Side-chain substitutions in a nanobody modelled against acyl carrier protein

The target was a bacterial acyl carrier protein, a small acidic protein that carries growing chains during fatty acid synthesis. The site comprised helical segments and adjoining loops, rich in carboxylates and exposed backbone. All structures were computed, and every effect on binding reported here came from calculation, not experiment.

Target sequence: MVFEKIKGIVAEQLGIDDLDTIKKESSLINDLEADSLDAVEIIMAIEDEFGVEIPDEDAEKFKSIGDIVSYVEENK

Starting nanobody: QVQLVESGGGLVQAGGSLRLSCAASGSISGIVKMGWYRQAPGKQRELVATIRSDGYIEYADSVKGRFTISRDNAKNTVYLQMNSLKPEDTAVYYCRHLLEQYGRRRNYWGQGTQVTVSS

This is the structural model for those sequences.
């Protein structure tokens, strides 16, 4: 549920057609060719989707999409 | 529907310069960003430089001060001026356009152009 919604947000923002390339282990920058502003925009879209706040200092620590999923699950 | 045509790669001696061009043809609208990525043998593809439609530019730390990205919106072309080239800049360079078309974002990638920097 959370992962599938986050996957959809990431795919939409980065223009990814093959959703199977997006895994919990994926890094936005290293694996999915996001730039730093892409990462910020994705975090903001996730905040809006789930009604959560993700401070910049917490967002900077995320290494993978799975980290984002875990954060959202714990704070929604 | 959109085709990217890259040019400007080649063999150059360390300290030299190259200018890469990437012209987009077809029905071009909704540009979100354009940019350059590179992939050296045995490495993942990495960002080199991007320019967004609002003019925001990002460079990889390894190329700051040496490479300059620019665009010509009238020609739908993005450029990468590469100065002070080093052997570690040797890679295949890929042009990328991210467009928003018909309510969806779509990536277009060039075929890649080889840049080889000899010592």
């Amino acid at each position: 549920m959370v992962f599938e919604k986050i996957k959809g947000i990431v795919a939409e923002q980065l223009g990814i057609d093959d959703l199977d390339t997006i895994k919990k282990e994926s890094s936005l920058i290293n694996d999915l060719e996001a730039d730093s502003l892409d990462a910020v925009e994705i975090i903001m879209a996730i905040e809006d989707e789930f009604g959560v706040e993700i401070p910049d200092e917490d967002a900077e620590k995320f290494k993978s999409i799975g980290d984002i999923v875990s954060y959202v699950e714990e704070n929604k | 529907q959109v085709q990217l045509v890259e040019s400007g790669g080649g063999l150059v001696q360390a300290g030299g310069s190259l200018r890469l061009s990437c012209a987009a043809s077809g029905s071009i609208s909704g540009i979100v960003k354009m940019g350059w990525y590179r992939q050296a043998p045995g490495k993942q593809r990495e960002l080199v430089a991007t320019i967004r439609s609002d003019g925001y530019i990002e460079y990889a730390d390894s190329v700051k001060g040496r490479f300059t990205i620019s665009r010509d919106n009238a020609k739908n072309t993005v450029y990468l001026q590469m100065n002070s080239l080093k052997p570690e800049d040797t890679a295949v360079y890929y042009c990328r356009h991210l467009l928003e078309q018909y309510g969806r974002r779509r990536n277009y990638w060039g075929q890649g152009t080889q840049v080889t920097v000899s010592s």

Residues were numbered sequentially along each chain, not by an antibody scheme. In the starting model, binder Lys33 in CDR1 formed salt bridges with target Asp35 and Asp38. CDR2 covered target Asp35 to Leu37, CDR3 lay along target Gln13 to Asp17, and framework residues reached target Asp31, Glu33 and Asp35. Each mutant was built from and compared with the template, the best design up to that point.

Leu98Arg, in CDR3, was strongly disfavored by the calculation. The leucine had only grazed target Gln13, Leu14 and Gly15, and the mutant could not be placed reliably. A positive charge might seem suited to an acidic surface, but here it was not sufficient.

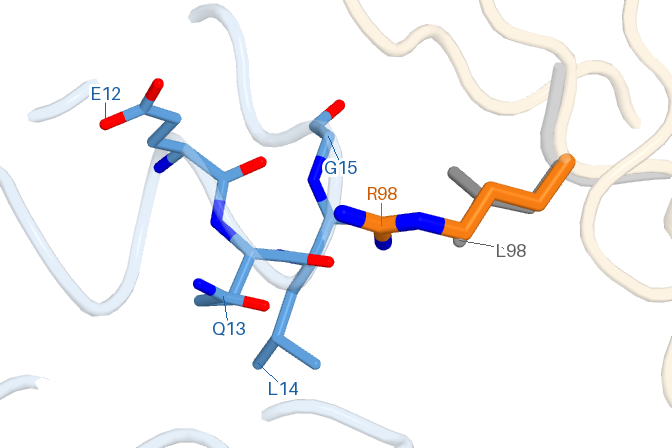
Leu98Arg overlaid on the template pose near target Glu12 to Gly15, with the old side chain gray, the new one orange and target residues blue. Throughout, dashed lines are the polar contacts of just the one model drawn; the text goes by what most predictions agree on, which may be fewer bonds.

Lys33Asn, Glu58Leu and Leu98Ile together scored far below the template, and no dependable pose emerged. The substitutions removed the lysine's two salt bridges and the hydrogen bonds from Glu58, in CDR2, to target Ser36. Either loss could have mattered.

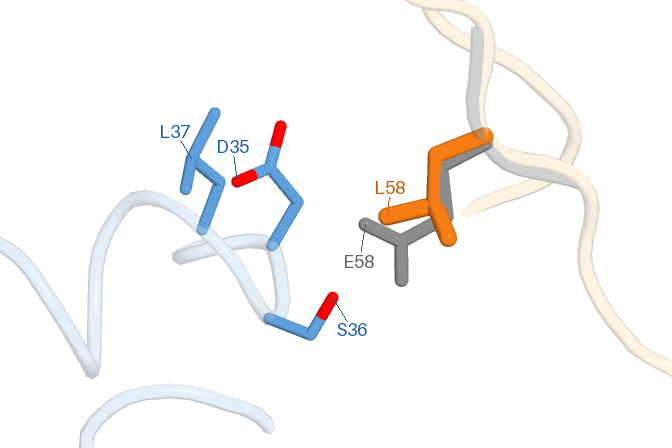
Glu58Leu overlaid on the template pose beside target Asp35, Ser36 and Leu37.

With Tyr56Arg and Asn107Gly, predicted binding was much weaker and the pose uncertain. Tyr56 in CDR2 had rested against target Leu37, while Asn107 in CDR3 had hydrogen-bonded to the backbone of target Leu14 and Gly15. Arginine is a less natural partner for leucine, and glycine has no side chain to make such bonds.

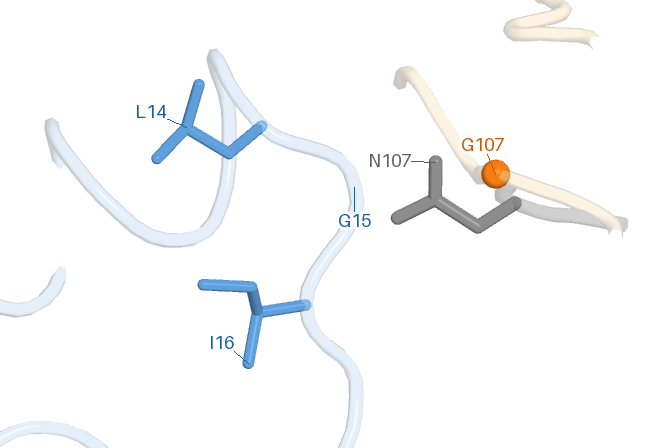
Asn107Gly overlaid on the template pose beside target Leu14, Gly15 and Ile16.

Arg52His, Glu58Asp and Leu98Arg gave a far better predicted binder, which became the template. In CDR2, His52 gave up the arginine's salt bridges to target Asp35, Asp38 and Glu41, but hydrogen-bonded to Asp35 and stayed against Leu37. The shorter Asp58 kept the hydrogen bonds to target Ser36. Arg98 now lay against target Leu14, bonded to its backbone and formed a salt bridge with Asp38. Since Leu98Arg alone had fared badly, its value apparently depended on its companions; perhaps removing Arg52 freed Asp38 for a new partner.

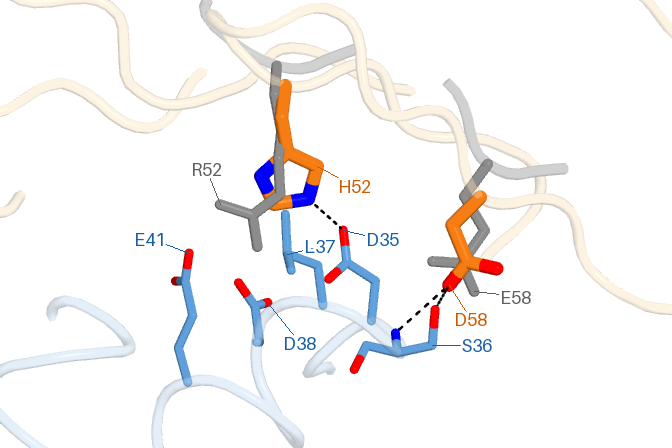
Arg52His and Glu58Asp with target Asp35 to Asp38 and Glu41.

Arg106Tyr, in CDR3, scored below the template. Neither side chain made a persistent contact with the target, so contacts did not explain the result, although losing a positive charge near an acidic protein may have contributed.

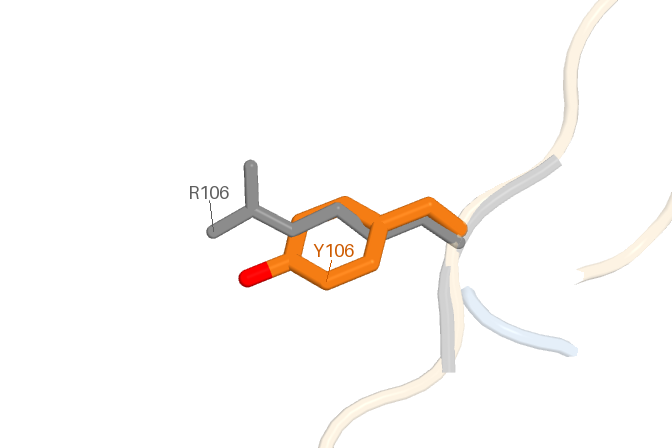
Arg106Tyr, with no target residue close enough to be drawn.

The mutant carrying His52Tyr, Asp54Gly and Asn107Thr was much less likely to bind, by the model, and had no reliable pose. Asp54 in CDR2 had lacked a lasting contact, but the other substitutions altered the partners of target Asp35 and the Leu14–Gly15 backbone. Their effects could not be separated.

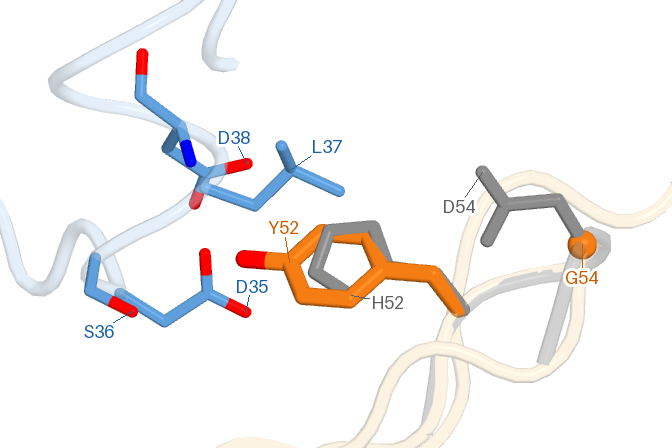
His52Tyr and Asp54Gly overlaid on the template pose near target Asp35 to Asp38.

Arg96Met with Asn107Arg, both in CDR3, was favored by the calculation and carried forward. Met96 lost the arginine's hydrogen bond to the backbone of target Glu33 and made no stable contact of its own. Arg107 left the Leu14–Gly15 backbone to touch target Ile16, bond to the Leu32 backbone and form a salt bridge with Glu33. This mutant alone could not show which substitution helped.

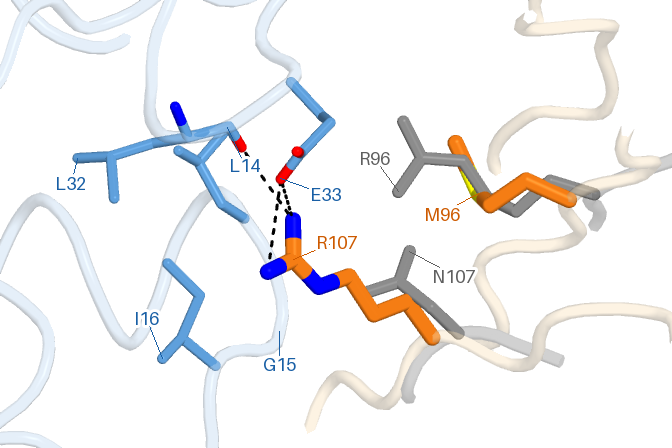
Asn107Arg and Arg96Met with target Leu14 to Ile16, Leu32 and Glu33.

Predicted binding fell sharply with Asp58Ser, Arg98Trp and Arg104Tyr, and the complex could not be modelled with confidence. The aromatic replacements in CDR3 could not reproduce the salt bridges from Arg98 to target Asp38 and from Arg104 to target Asp17, while serine may have been too short to reach Ser36.

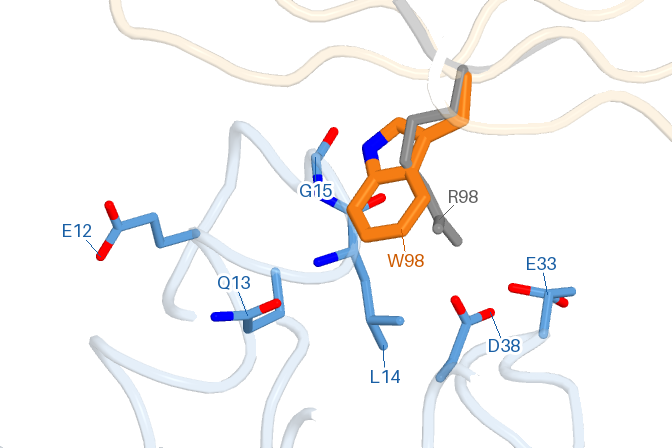
Arg98Trp overlaid on the template pose near target Leu14, Glu33 and Asp38.

His52Tyr alone scored far below the template. Tyrosine kept the histidine's contacts and added a hydrogen bond to target Asp38, and binder Arg105 and Arg106 gained salt bridges. However, binder Lys33, Leu47 and Asp58 all lost close packing against target Asp35, suggesting that the larger ring disturbed the fit around that residue.

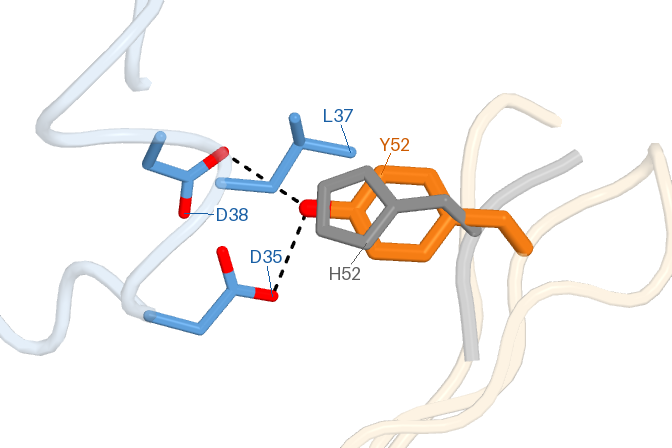
His52Tyr with target Asp35, Leu37 and Asp38.

Arg98Lys with Arg106Ser made a much poorer predicted binder. Lysine retained the salt bridge to target Asp38 and the contact with Leu14, but its backbone hydrogen bond moved from Leu14 to Gln13. Position 106 only skimmed the target before and after. The shifted bond or the lost charge might have contributed, though the contacts changed little for so large a drop.

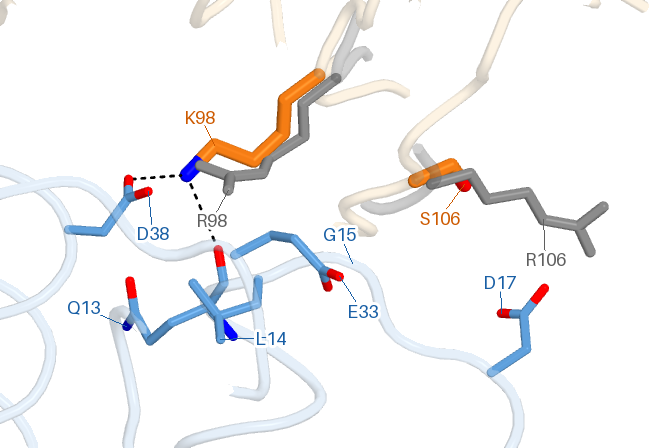
Arg98Lys and Arg106Ser with target Gln13 to Gly15, Asp17 and Asp38.

The calculation heavily disfavored His52Tyr combined with Asp58Tyr and found no trustworthy pose. Two bulky rings replaced the compact residues fitted against target Asp35 and Ser36, probably compounding the difficulty seen with Tyr52 alone.

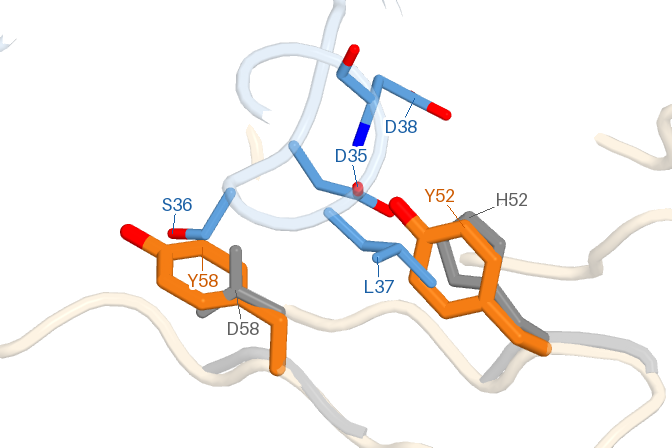
His52Tyr and Asp58Tyr overlaid on the template pose near target Asp35 to Asp38.

Glu100Pro left the nanobody far less likely to bind, by the model, and its placement unresolved. Glu100 had no regular partner on the target, so the cause was presumably indirect: proline restricts the backbone and may have reshaped CDR3.

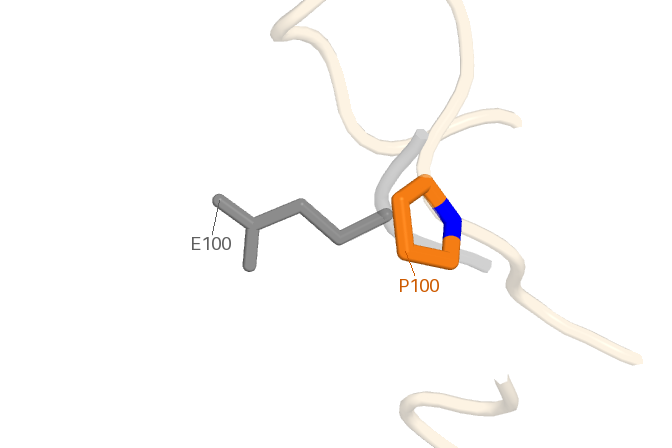
Glu100Pro, with no target residue near enough to be shown.

For Asp58Gln, predicted binding was much weaker, with no credible pose. The aspartate had hydrogen-bonded to both the side chain and backbone of target Ser36, despite lying near the like-charged Asp35. Removing that repulsion brought no benefit. A carboxylate, whether from aspartate or the original glutamate, seemed the better acceptor for the serine's hydroxyl and backbone NH.

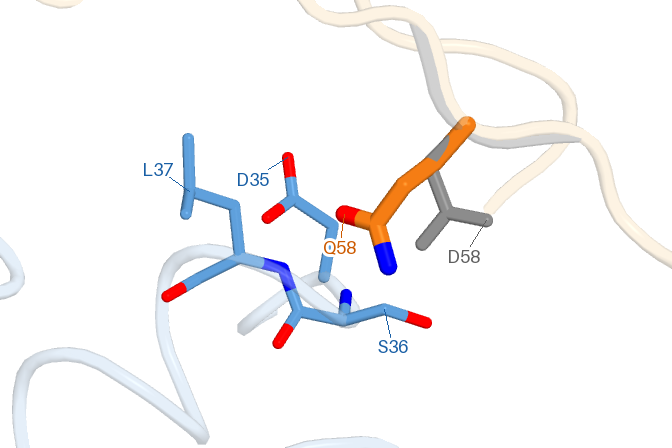
Asp58Gln overlaid on the template pose beside target Asp35, Ser36 and Leu37.

Arg105Tyr, in CDR3, was a poorer predicted binder. Tyrosine still leaned against target Gln13, but lost the arginine's charge and its hydrogen bonds to that residue's side chain and backbone.

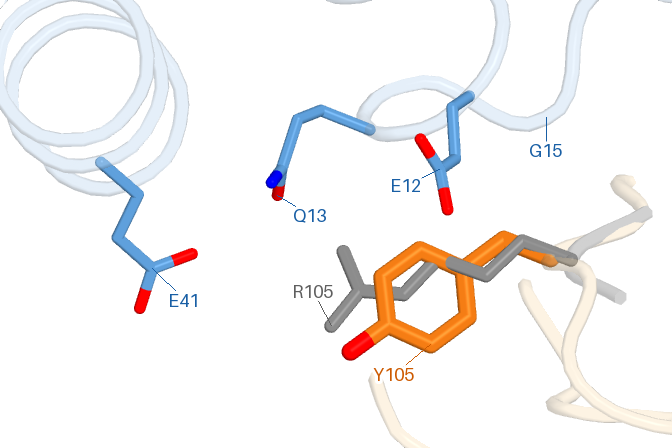
Arg105Tyr with target Glu12, Gln13, Gly15 and Glu41.

Arg105Lys scored about level with the template, which was retained. Lysine also touched target Gln13 without making either hydrogen bond. The contrast with tyrosine suggested that a flexible, positive side chain mattered more here than those bonds.

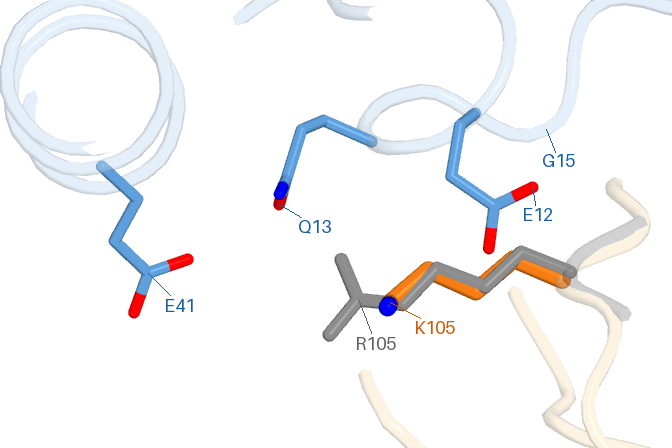
Arg105Lys with target Glu12, Gln13, Gly15 and Glu41.

The reversion Arg107Asn scored above the template and replaced it. Asparagine surrendered the contacts with target Ile16, Leu32 and Glu33 and restored the hydrogen bonds to the Leu14–Gly15 backbone, which apparently suited this position better than a salt bridge. This also isolated Arg96Met as the source of the earlier gain. Its contacts did not explain that benefit, though it may have eased crowding of positive charge near binder Arg98.

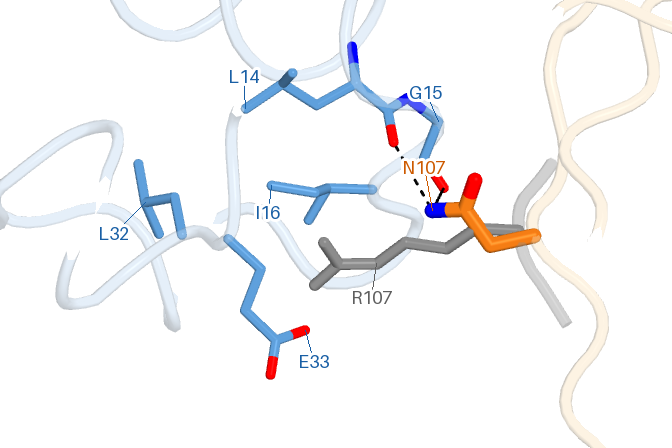
Arg107Asn with target Leu14 to Ile16, Leu32 and Glu33.

Thr50Val with Arg106Pro was strongly disfavored by the calculation. In CDR2, valine still touched target Asp35 but lacked the hydroxyl that had hydrogen-bonded to it, leaving a nonpolar group against a carboxylate. Proline lost a faint contact with target Gly15, removed a charge and may have strained CDR3. Either substitution could have been responsible.

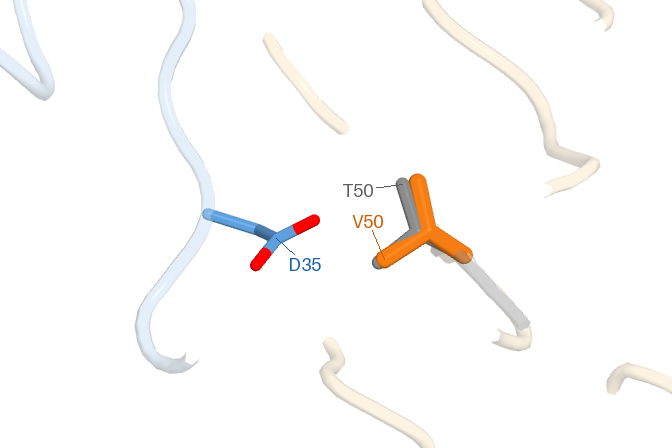
Thr50Val with target Asp35.

Arg98Ile weakened predicted binding. Isoleucine preserved the contact with target Leu14 but lost both the bond to its backbone and the salt bridge with Asp38. Hydrophobic contact thus appeared to supply only part of the arginine's contribution.

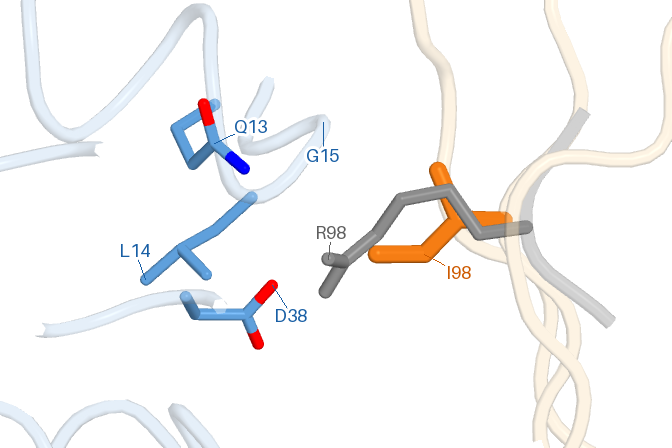
Arg98Ile with target Gln13, Leu14, Gly15 and Asp38.

Asp58Lys with Arg105Gly scored far below the template and yielded no convincing pose. Although lysine might have complemented target Asp35, it could not accept hydrogen bonds from Ser36, and glycine removed the positive side chain beside target Gln13.

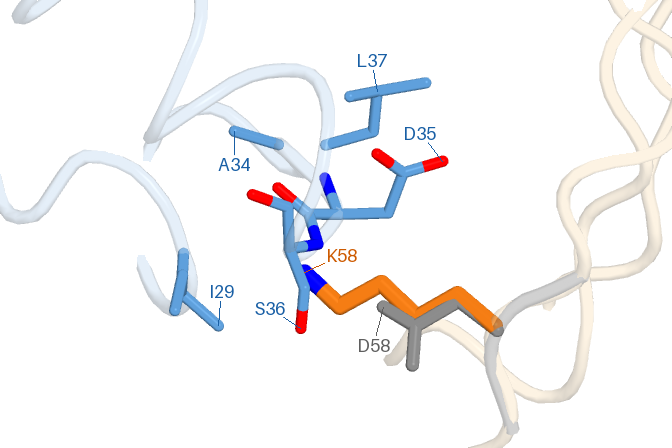
Asp58Lys overlaid on the template pose near target Ala34 to Leu37.

The best design overall came from the reversion at position 107 and differed from the start by Arg52His, Glu58Asp, Arg96Met and Leu98Arg. It was a far better predicted binder than the starting nanobody, with a confidently modelled interface.

Final nanobody: QVQLVESGGGLVQAGGSLRLSCAASGSISGIVKMGWYRQAPGKQRELVATIHSDGYIDYADSVKGRFTISRDNAKNTVYLQMNSLKPEDTAVYYCMHRLEQYGRRRNYWGQGTQVTVSS

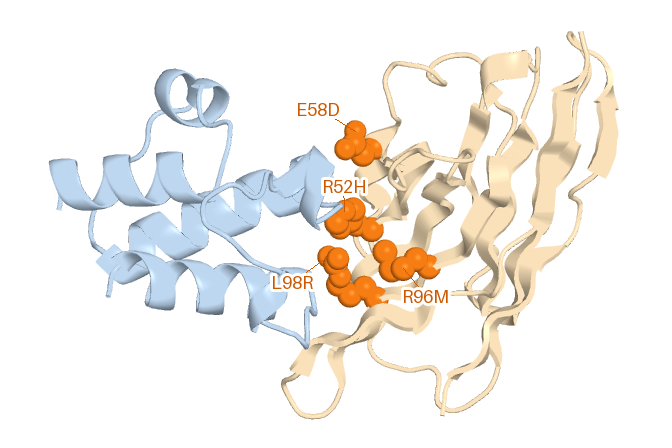
The final complex, with the target pale blue, the binder pale orange and side chains that differ from the start as orange spheres.

Taken together, the predictions favored a close polar fit around target Asp35, provided by binder Lys33, Thr50 and a compact His52, with Tyr56 against target Leu37. They favored a carboxylate at binder position 58 for target Ser36, even beside a like charge. In CDR3, they favored arginine at 98 to span target Leu14 and Asp38, when accompanied by His52 and Asp58, along with methionine at 96, arginine or lysine at 105, and asparagine at 107 for the target's exposed backbone. Binder Arg104 and framework Arg45 supplied salt bridges to target Asp17 and Glu33, though neither was tested alone. The calculations argued against tyrosine at 52, 105 or 106, proline at 100, and loss of the acid at 58. Positive charge was favored selectively, since the preferred design had shed arginines at 52 and 96 and passed over one at 107.